# Reshaping a minibinder against guanine deaminase

Our target is a guanine deaminase from Streptomyces, possibly one domain of it: MRLAVEQARRNPAFPFGAVIVAVRTGEILASGVNATEDSPVLHGEVAAMNDYVRRHGNHGWAGTTLYTTGEPCPMCVSAMAWADLRRVVWGSSIEEIRRTGIHQMALSAREAAACARSFYSPDMFLGGVLADCTDRLFQEARRLRRRGAGAARFGREGM

We start from this 81-residue minibinder: SEAELIRESAEIQYDALEYYAEEEGLGDIEDLSEEEVEKIFKETIPDLDKKSAGSETPDGKFIPASEMKEEILKIHEEKKQ

Predicted complex (target, then binder):
């Protein structure tokens, strides 16, 4: 979780940081941060998964854990399901992230995964890890977006 | 198994508490008492029984973070030795 928080600091206004770690060794295999200004699908989780493929190829997902600062949205859960990435750890809930002014689909990561149970049976969906700390990241991000409000850009950013 | 999931989840949470202790200036987690470790565990997760806080087994059974507390304290005792 520490490294996902560090990645999130690279985009403090949208602090969705993620890392992919080898289960057996603890080695950091890939990382990412929200890059939705480059592509609307580049959430921190998808950015980290793309980095994983660049570095290691499209295999070995079941031997990894993805750590992320925020509960993965239905798009990111779908990407994990297709990859068979079975171990996901997150901090802040979708509900808490939404309260900081970032649009969120009202569907939990577990609900989204349940829709894929015919081919995807995750080993670990662990939420709330350091949620007080990650909630503070999202709360400070709201202040930064409001302080940058000489530009007045609320409500739709970060999705 | 469920026991393996609880243990692995508790290990991940304990490693996160080590980071929290450093960031909050509490020092090395291994020097903290069981009461202090339990306190910071509760501080880092606003609602230990909420469905957003915890782990789900492959068969869909939800295990809230509150059920991992004993295993976290067991890991703490093991690391003090």
């Amino acid at each position: 979780m520490r490294l996902a928080v560090e990645q999130a600091r690279r985009n403090p206004a949208f602090p969705f940081g993620a890392v992919i770690v080898a289960v057996r060794t603890g080695e950091i295999l890939a990382s990412g941060v929200n890059a939705t200004e480059d592509s609307p699908v580049l959430h921190g989780e998808v950015a980290a998964m793309n980095d994983y493929v660049r570095r290691h190829g499209n295999h070995g997902w079941a031997g990894t854990t993805l750590y992320t600062t925020g509960e993965p949205c239905p798009m990111c859960v779908s990407a994990m399901a297709w990859a068979d990435l079975r171990r996901v750890v997150w901090g802040s809930s979708i509900e808490e992230i939404r309260r900081t002014g970032i649009h969120q689909m009202a569907l939990s990561a577990r609900e989204a995964a349940a829709c894929a149970r015919s081919f995807y049976s995750p080993d670990m969906f662990l939420g709330g890890v350091l949620a007080d700390c990650t909630d503070r990241l999202f709360q400070e991000a709201r202040r930064l977006r409001r302080r940058g409000a000489g530009a007045a850009r609320f409500g739709r950013e970060g999705m | 198994s469920e026991a393996e999931l609880i243990r692995e989840s508790a290990e991940i949470q304990y490693d996160a508490l080590e980071y929290y202790a450093e960031e909050e200036g509490l020092g090395d987690i291994e020097d903290l008492s069981e009461e202090e470790v339990e306190k910071i565990f509760k501080e880092t997760i606003p609602d230990l029984d909420k469905k957003s806080a915890g782990s789900e087994t492959p068969d869909g059974k939800f295990i809230p973070a509150s059920e991992m507390k004993e295993e976290i304290l067991k890991i703490h005792e093991e690391k003090k030795q």

The site centers on a target strand carrying Met124 and Leu126 and the loop that follows it through Leu130, with charged residues such as Arg110 and Asp132 nearby. The binder lays its first helix over the hydrophobic side chains and pairs a short strand with the target's backbone.

Every structure and effect here comes from computer prediction rather than measurement. We compare each mutant with the best design so far, which we call the reference.

## Leu48→Glu

We begin in the binder's third helix, where Leu48 has no stable contact with the target. For Leu48→Glu, the prediction is improved binding, so this becomes our reference.

Glu48 only grazes the target's Ser93, Glu96 and Arg99, but its neighbor Asp49 gains hydrogen bonds to the side chain and backbone of Ser93, while some other contacts lapse. Glutamate may suit these polar surroundings better and help position Asp49.

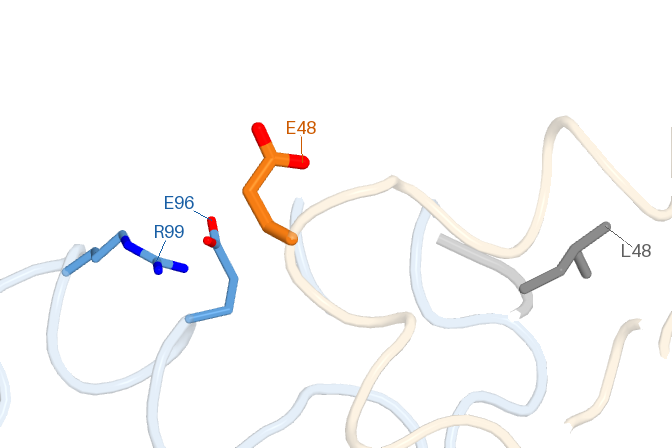
Leu48→Glu near target Glu96 and Arg99, with the old side chain gray, the new one orange and target residues blue. These views use one predicted model apiece and draw its polar contacts as dashes; the text follows the consensus of the predictions, so the two can differ.

## Pro46→Phe

Pro46, in a binder loop, rests against target Ala131 and Asp132. In the Pro46→Phe mutant, the modelled interaction is greatly weakened.

Phenylalanine finds no lasting partner, and the hydrogen bonds to target Ser93 disappear. Proline's rigid ring probably shapes the approach to the third helix.

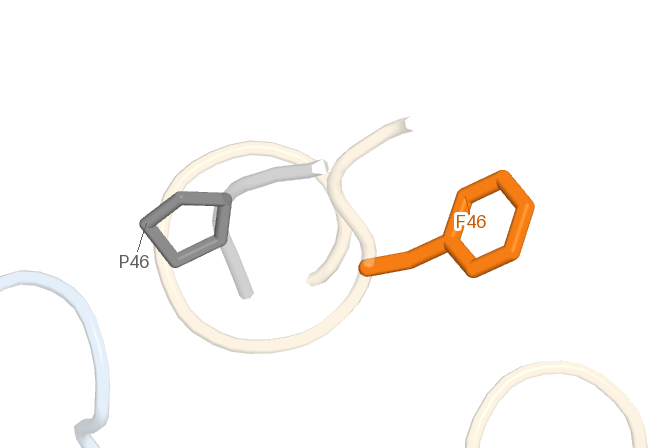
Pro46→Phe in the binder loop.

## Leu5→Phe/Gln13→Arg

On the first helix, Leu5 touches target Met124, and Gln13 just reaches target Val129. Versus the reference, Leu5→Phe/Gln13→Arg is predicted to bind far worse.

Phe5 keeps its partner, while Arg13 lies against target Leu126 and Val129 and hydrogen-bonds to the Gly127 backbone. Yet binder Asp49 loses its hold on the target. Either larger side chain might disturb how the binder sits.

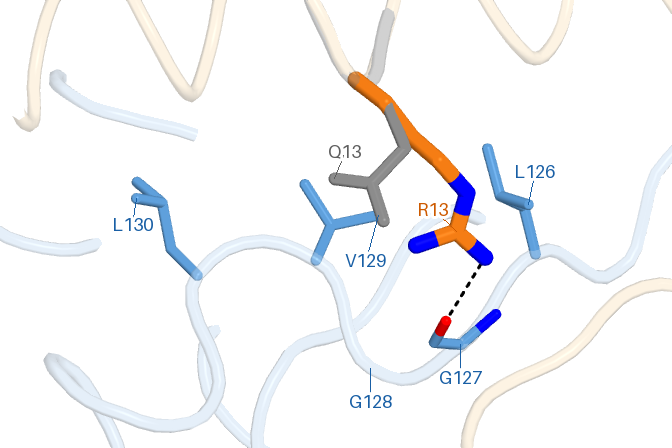
Gln13→Arg beside target residues Leu126 through Leu130.

## Glu43→Leu/Ile45→Tyr

Glu43, in the second helix, brushes target Asp132, and Ile45, in the next loop, brushes target Gly128. The computed result for Glu43→Leu/Ile45→Tyr is severely impaired binding.

The binder shifts, putting Leu43 on target Arg110 and Tyr45 on target Met124, and giving up contacts with Leu130 and Asp132. The new arrangement seems a poor trade, though we cannot say which mutation drives it.

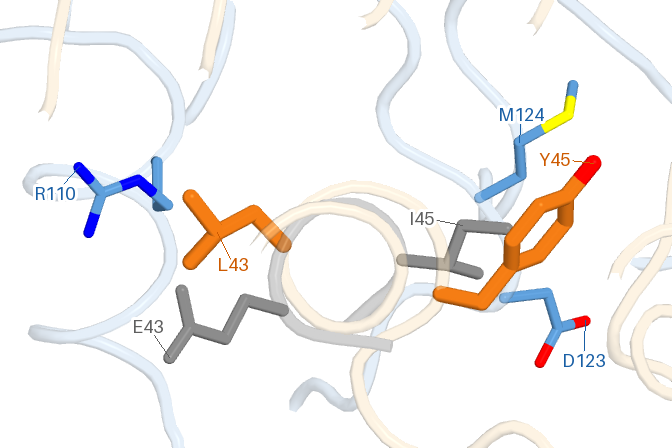
Glu43→Leu/Ile45→Tyr with target Arg110, Asp123 and Met124.

## Ser52→Asp/Glu56→Val

Ser52, in the third helix, hydrogen-bonds to target Trp90, touches Ser93 and bonds through its backbone to Arg110. Glu56, on the binder's first strand, lies against target Arg110 and pairs with the Phe125 backbone. In this mutant, the predicted interaction is weakened.

Val56 preserves those contacts and adds packing against Phe125, but Asp52 keeps only Ser93. A carboxylate may fit poorly near target Glu71, although the two mutations are not tested separately.

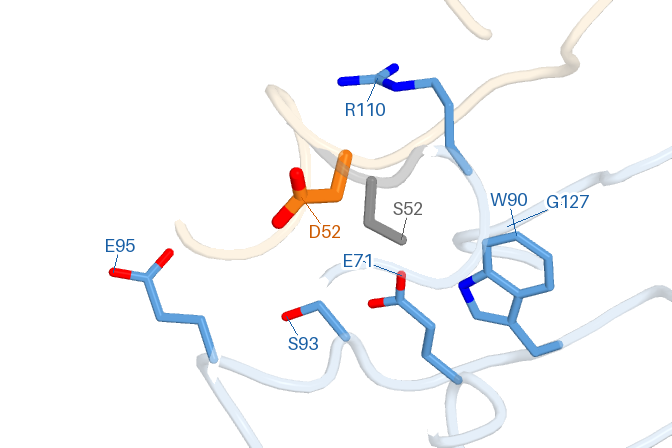
Ser52→Asp among target Glu71, Trp90, Ser93 and Arg110.

## Asp49→Ala/Gly54→Tyr

Binder Asp49 bonds to target Ser93 and touches Glu96 and Ala131. Gly54, in the binder's strand, uses its backbone to bond with target Arg110 and Gly127. Against the reference, Asp49→Ala/Gly54→Tyr is expected to bind much more weakly.

Both positions lose these contacts, and Tyr54 merely skims target Phe125. Alanine cannot replace the carboxylate's hydrogen bonds, and tyrosine may crowd the strand, so either could be responsible.

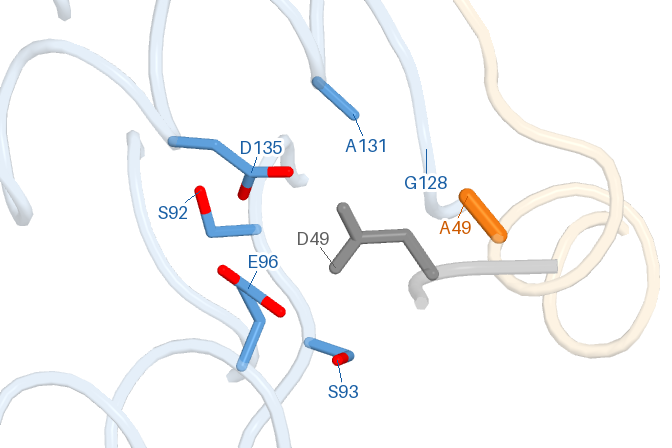
Asp49→Ala with target Ser93, Glu96, Ala131 and Asp135.

## Ile12→Tyr/Phe62→Tyr

Ile12, on the first helix, nestles among target Val89, Met124 and Leu126, while Phe62, on the second strand, covers target Arg110. The prediction for Ile12→Tyr/Phe62→Tyr is sharply impaired binding.

Tyr62 stays on Arg110. Tyr12 keeps Met124 but leaves Val89 and Leu126 for target Tyr67 and a hydrogen bond to Thr65. That bond plausibly fails to repay the lost hydrophobic fit, though Tyr62 may contribute too.

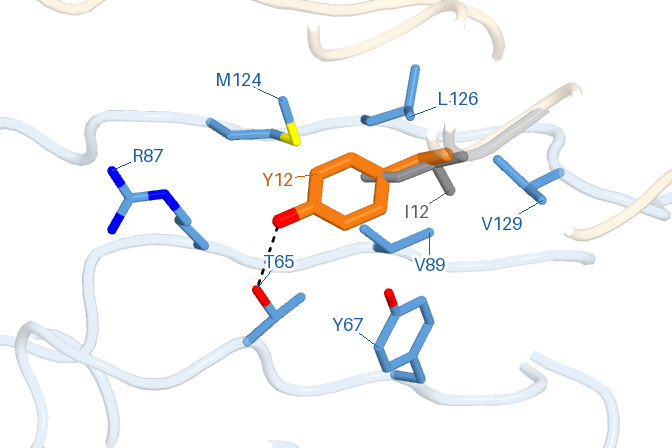
Ile12→Tyr with target Thr65, Tyr67, Val89, Met124 and Leu126.

## Tyr19→Trp/Ala53→Ser

Tyr19, on the first helix, meets target Arg2 and Leu130, and the binder's loop residue Ala53 lightly touches target Gly127 and Gly128. In the Tyr19→Trp/Ala53→Ser mutant, the computed interaction is much weaker.

Trp19 adds target Val5, and Ser53 changes little. Elsewhere, the bonds to target Ser93 and a salt bridge to target Arg136 vanish, suggesting that added bulk at either position unsettles the wider interface.

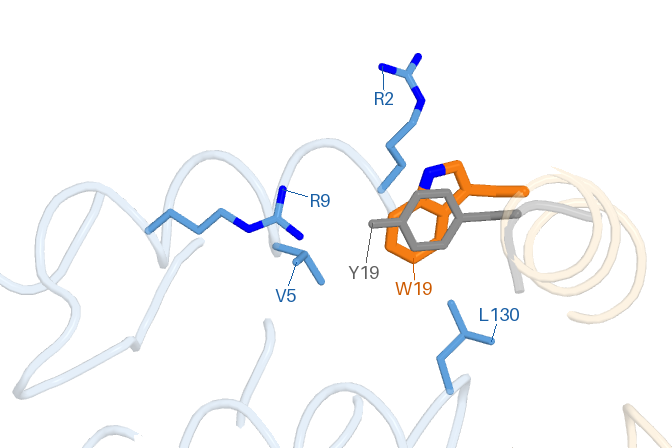
Tyr19→Trp with target Arg2, Val5, Arg9 and Leu130.

## Glu43→Lys/Thr44→Ser

Back in the second helix, Glu43 grazes target Asp132, while Thr44 touches target Leu130 and makes backbone hydrogen bonds with Ala131 and Asp132. Versus the reference, Glu43→Lys/Thr44→Ser is predicted to bind better, and we carry both mutations forward with Glu48.

Ser44 gives up Leu130 but keeps the backbone bonds, and binder Tyr20 gains a hydrogen bond to Asp132. Lys43 still hardly reaches that aspartate. Its positive charge may help, or the smaller serine may let the helices settle.

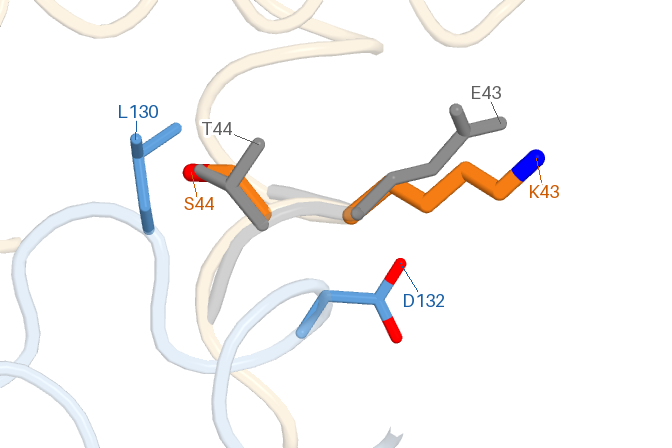
Glu43→Lys/Thr44→Ser beside target Leu130 and Asp132.

## Gly54→Thr

Binder Gly54 pairs, backbone to backbone, with target Gly127. For Gly54→Thr, the modelled outcome is heavily impaired binding.

Thr54 has a backbone bond to target Arg110, but the Gly127 pairing goes, as do the bonds to target Ser93. This single mutation suggests that the strand has little room for a side chain here.

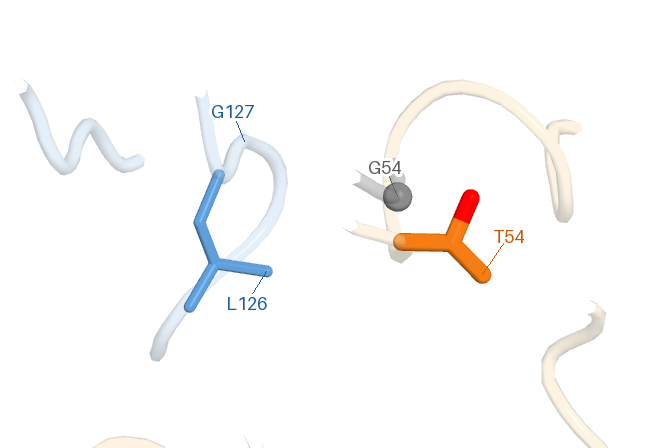
Gly54→Thr beside target Leu126 and Gly127.

## Ile45→Val

The binder's Ile45 makes only glancing contact with target Gly128. In the Ile45→Val mutant, the predicted interaction is weakened.

Valine sits more firmly against Gly128, but binder Tyr20 leaves target Cys133 and binder Asp49 loses its bonds to Ser93. Isoleucine's extra carbon may support the loop's shape.

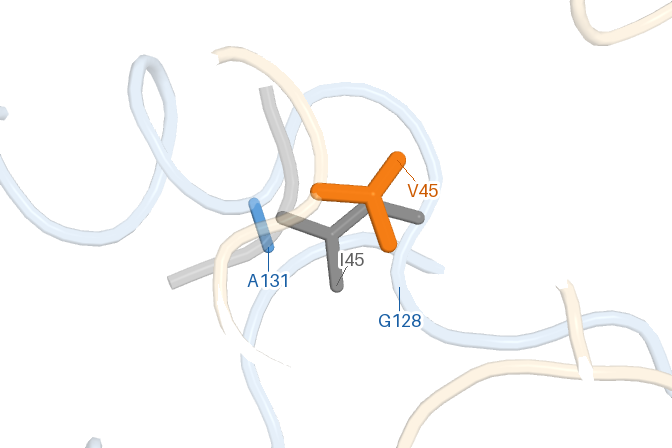
Ile45→Val with target Gly128 and Ala131.

## Glu56→Thr

On the binder's strand, Glu56 leans on target Arg110 and pairs with the Phe125 backbone. Compared with the reference, Glu56→Thr is computed to bind better, and it becomes the new reference.

Thr56 keeps the pairing and hydrogen-bonds to Arg110. Threonine's branched shape generally favors strands, and its hydroxyl offers a bond that valine cannot, a combination that likely explains the gain.

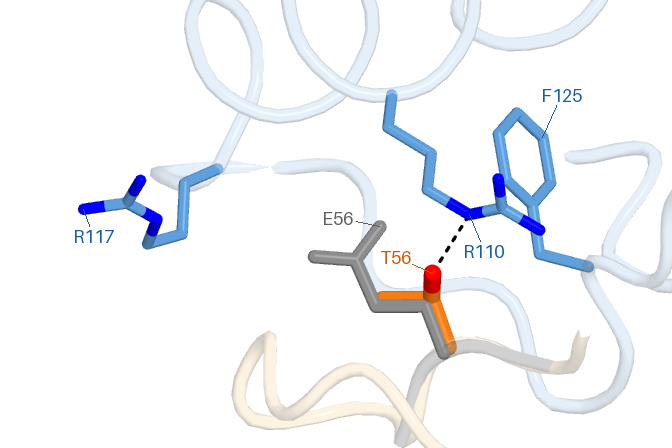
Glu56→Thr with target Arg110, Arg117 and Phe125.

## Glu24→Arg/Phe62→Ala

Glu24, on the first helix, forms a salt bridge with target Arg136 but sits near the like-charged Asp132. Binder Phe62 covers target Arg110. The prediction for Glu24→Arg/Phe62→Ala is greatly impaired binding.

Arg24 bridges to Asp132 and now faces Arg136, exchanging one repulsion for another. Ala62 loses Arg110, and binder Met68 leaves target Leu126. Removing the aromatic ring is a plausible cause, though we have not isolated it.

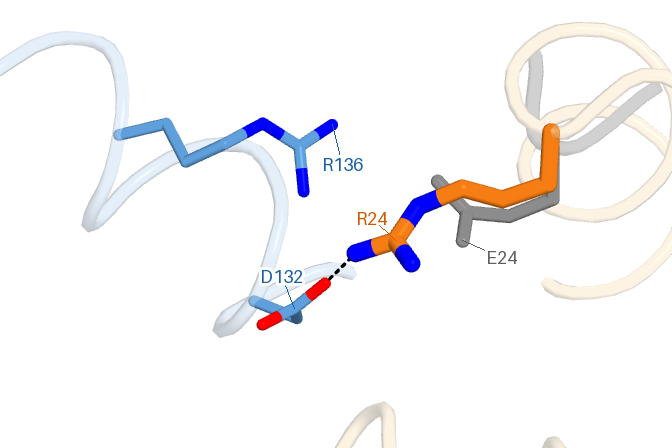
Glu24→Arg with target Asp132 and Arg136.

## Glu48→Pro

In the current reference, binder Glu48 rests against target Glu96. In the Glu48→Pro mutant, the modelled interaction is weakened.

Proline makes no lasting contact, binder Asp49 releases target Ser93 and Ala131, and binder Lys50 approaches the like-charged target Arg99. Proline's constrained backbone may reorient the third helix.

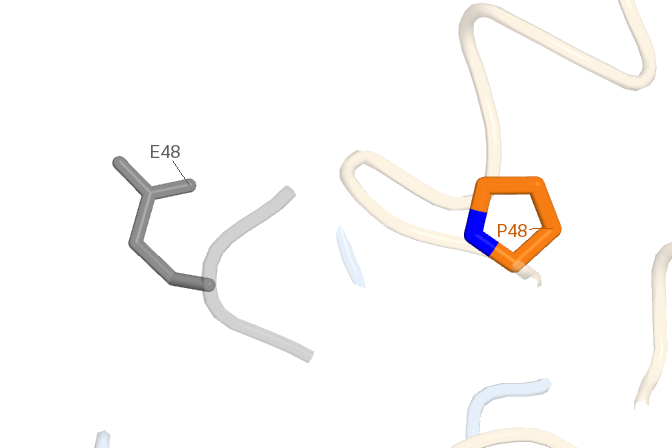
Glu48→Pro in the binder's third helix.

## Asp49→Thr/Gly54→Tyr

We return to binder Asp49, on target Ser93 and Ala131, and binder Gly54, bonded to target Arg110 and Gly127. Versus the reference, Asp49→Thr/Gly54→Tyr is expected to bind far worse.

Thr49 disengages, Tyr54 touches Gly127 without either backbone bond, and binder Ser52 loses its bonds to target Glu71 and Trp90. This again fits crowding at position 54, perhaps compounded by the missing aspartate.

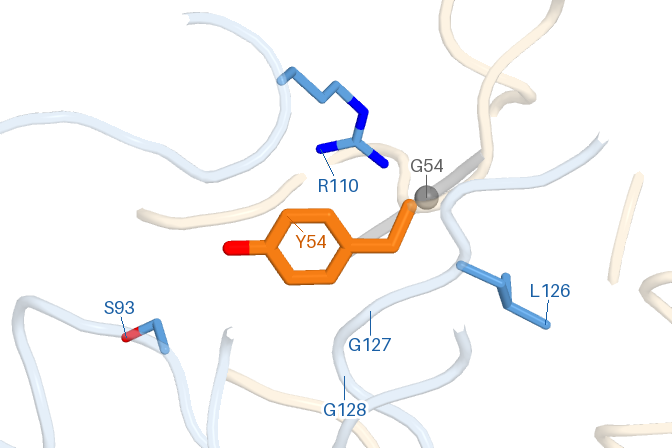
Gly54→Tyr with target Ser93, Arg110 and Leu126 through Gly128.

## Tyr20→Arg/Glu48→Lys

Binder Tyr20 lies on target Leu130 and hydrogen-bonds to Asp132, while binder Glu48 touches target Glu96. For Tyr20→Arg/Glu48→Lys, the computed result is impaired binding.

Both positions keep their partners, and Arg20 forms a salt bridge with Asp132. However, it also sits near target Arg136, which loses its bridge to binder Glu24. Repulsion there may outweigh the new pairing, or reversing the charge at position 48 may be costly.

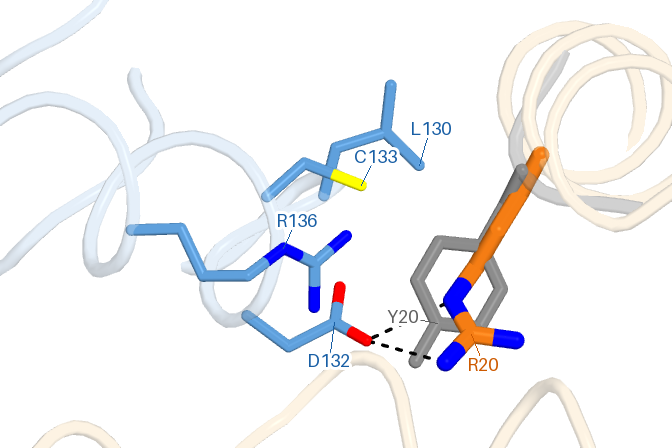
Tyr20→Arg with target Leu130, Asp132, Cys133 and Arg136.

## Glu43→Lys/Thr44→Ser/Leu48→Glu/Glu56→Thr

Our best design carries these four mutations. Its interface is modelled with confidence, and it is predicted to bind far better than the starting design.

Here is its sequence: SEAELIRESAEIQYDALEYYAEEEGLGDIEDLSEEEVEKIFKKSIPDEDKKSAGSTTPDGKFIPASEMKEEILKIHEEKKQ

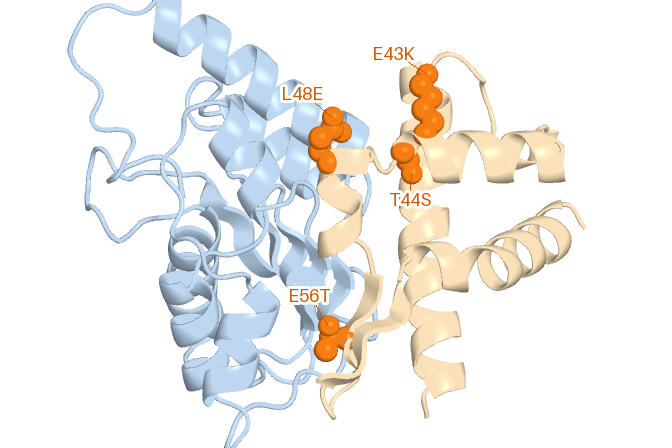
The final complex, with the target pale blue, the binder pale orange and the mutated side chains as orange spheres.

So what does this target want? The predictions favor a hydrophobic face on the binder's first helix, with Leu5 and Ile12 on the patch around target Met124, and Tyr19 and Tyr20 on target Leu130. On the binder's strands, they favor glycine at 54 for close backbone pairing, with threonine at 56 and phenylalanine at 62 engaging target Arg110.

Between those regions, they favor the binder's Lys43 and Ser44 together, Ile45 and a rigid Pro46 in the loop, and a polar third helix bearing Glu48, Asp49 and Ser52. Watch the hydrogen bonds from binder Asp49 to target Ser93, because many mutants with weaker predicted binding lose them, even when the mutation lies far away.

The predictions argue against a side chain at binder position 54, extra bulk where the fit is already close, and arginines that reach target Asp132 only to meet Arg136. They reward a new contact mainly when the surrounding network of hydrogen bonds and packing survives it.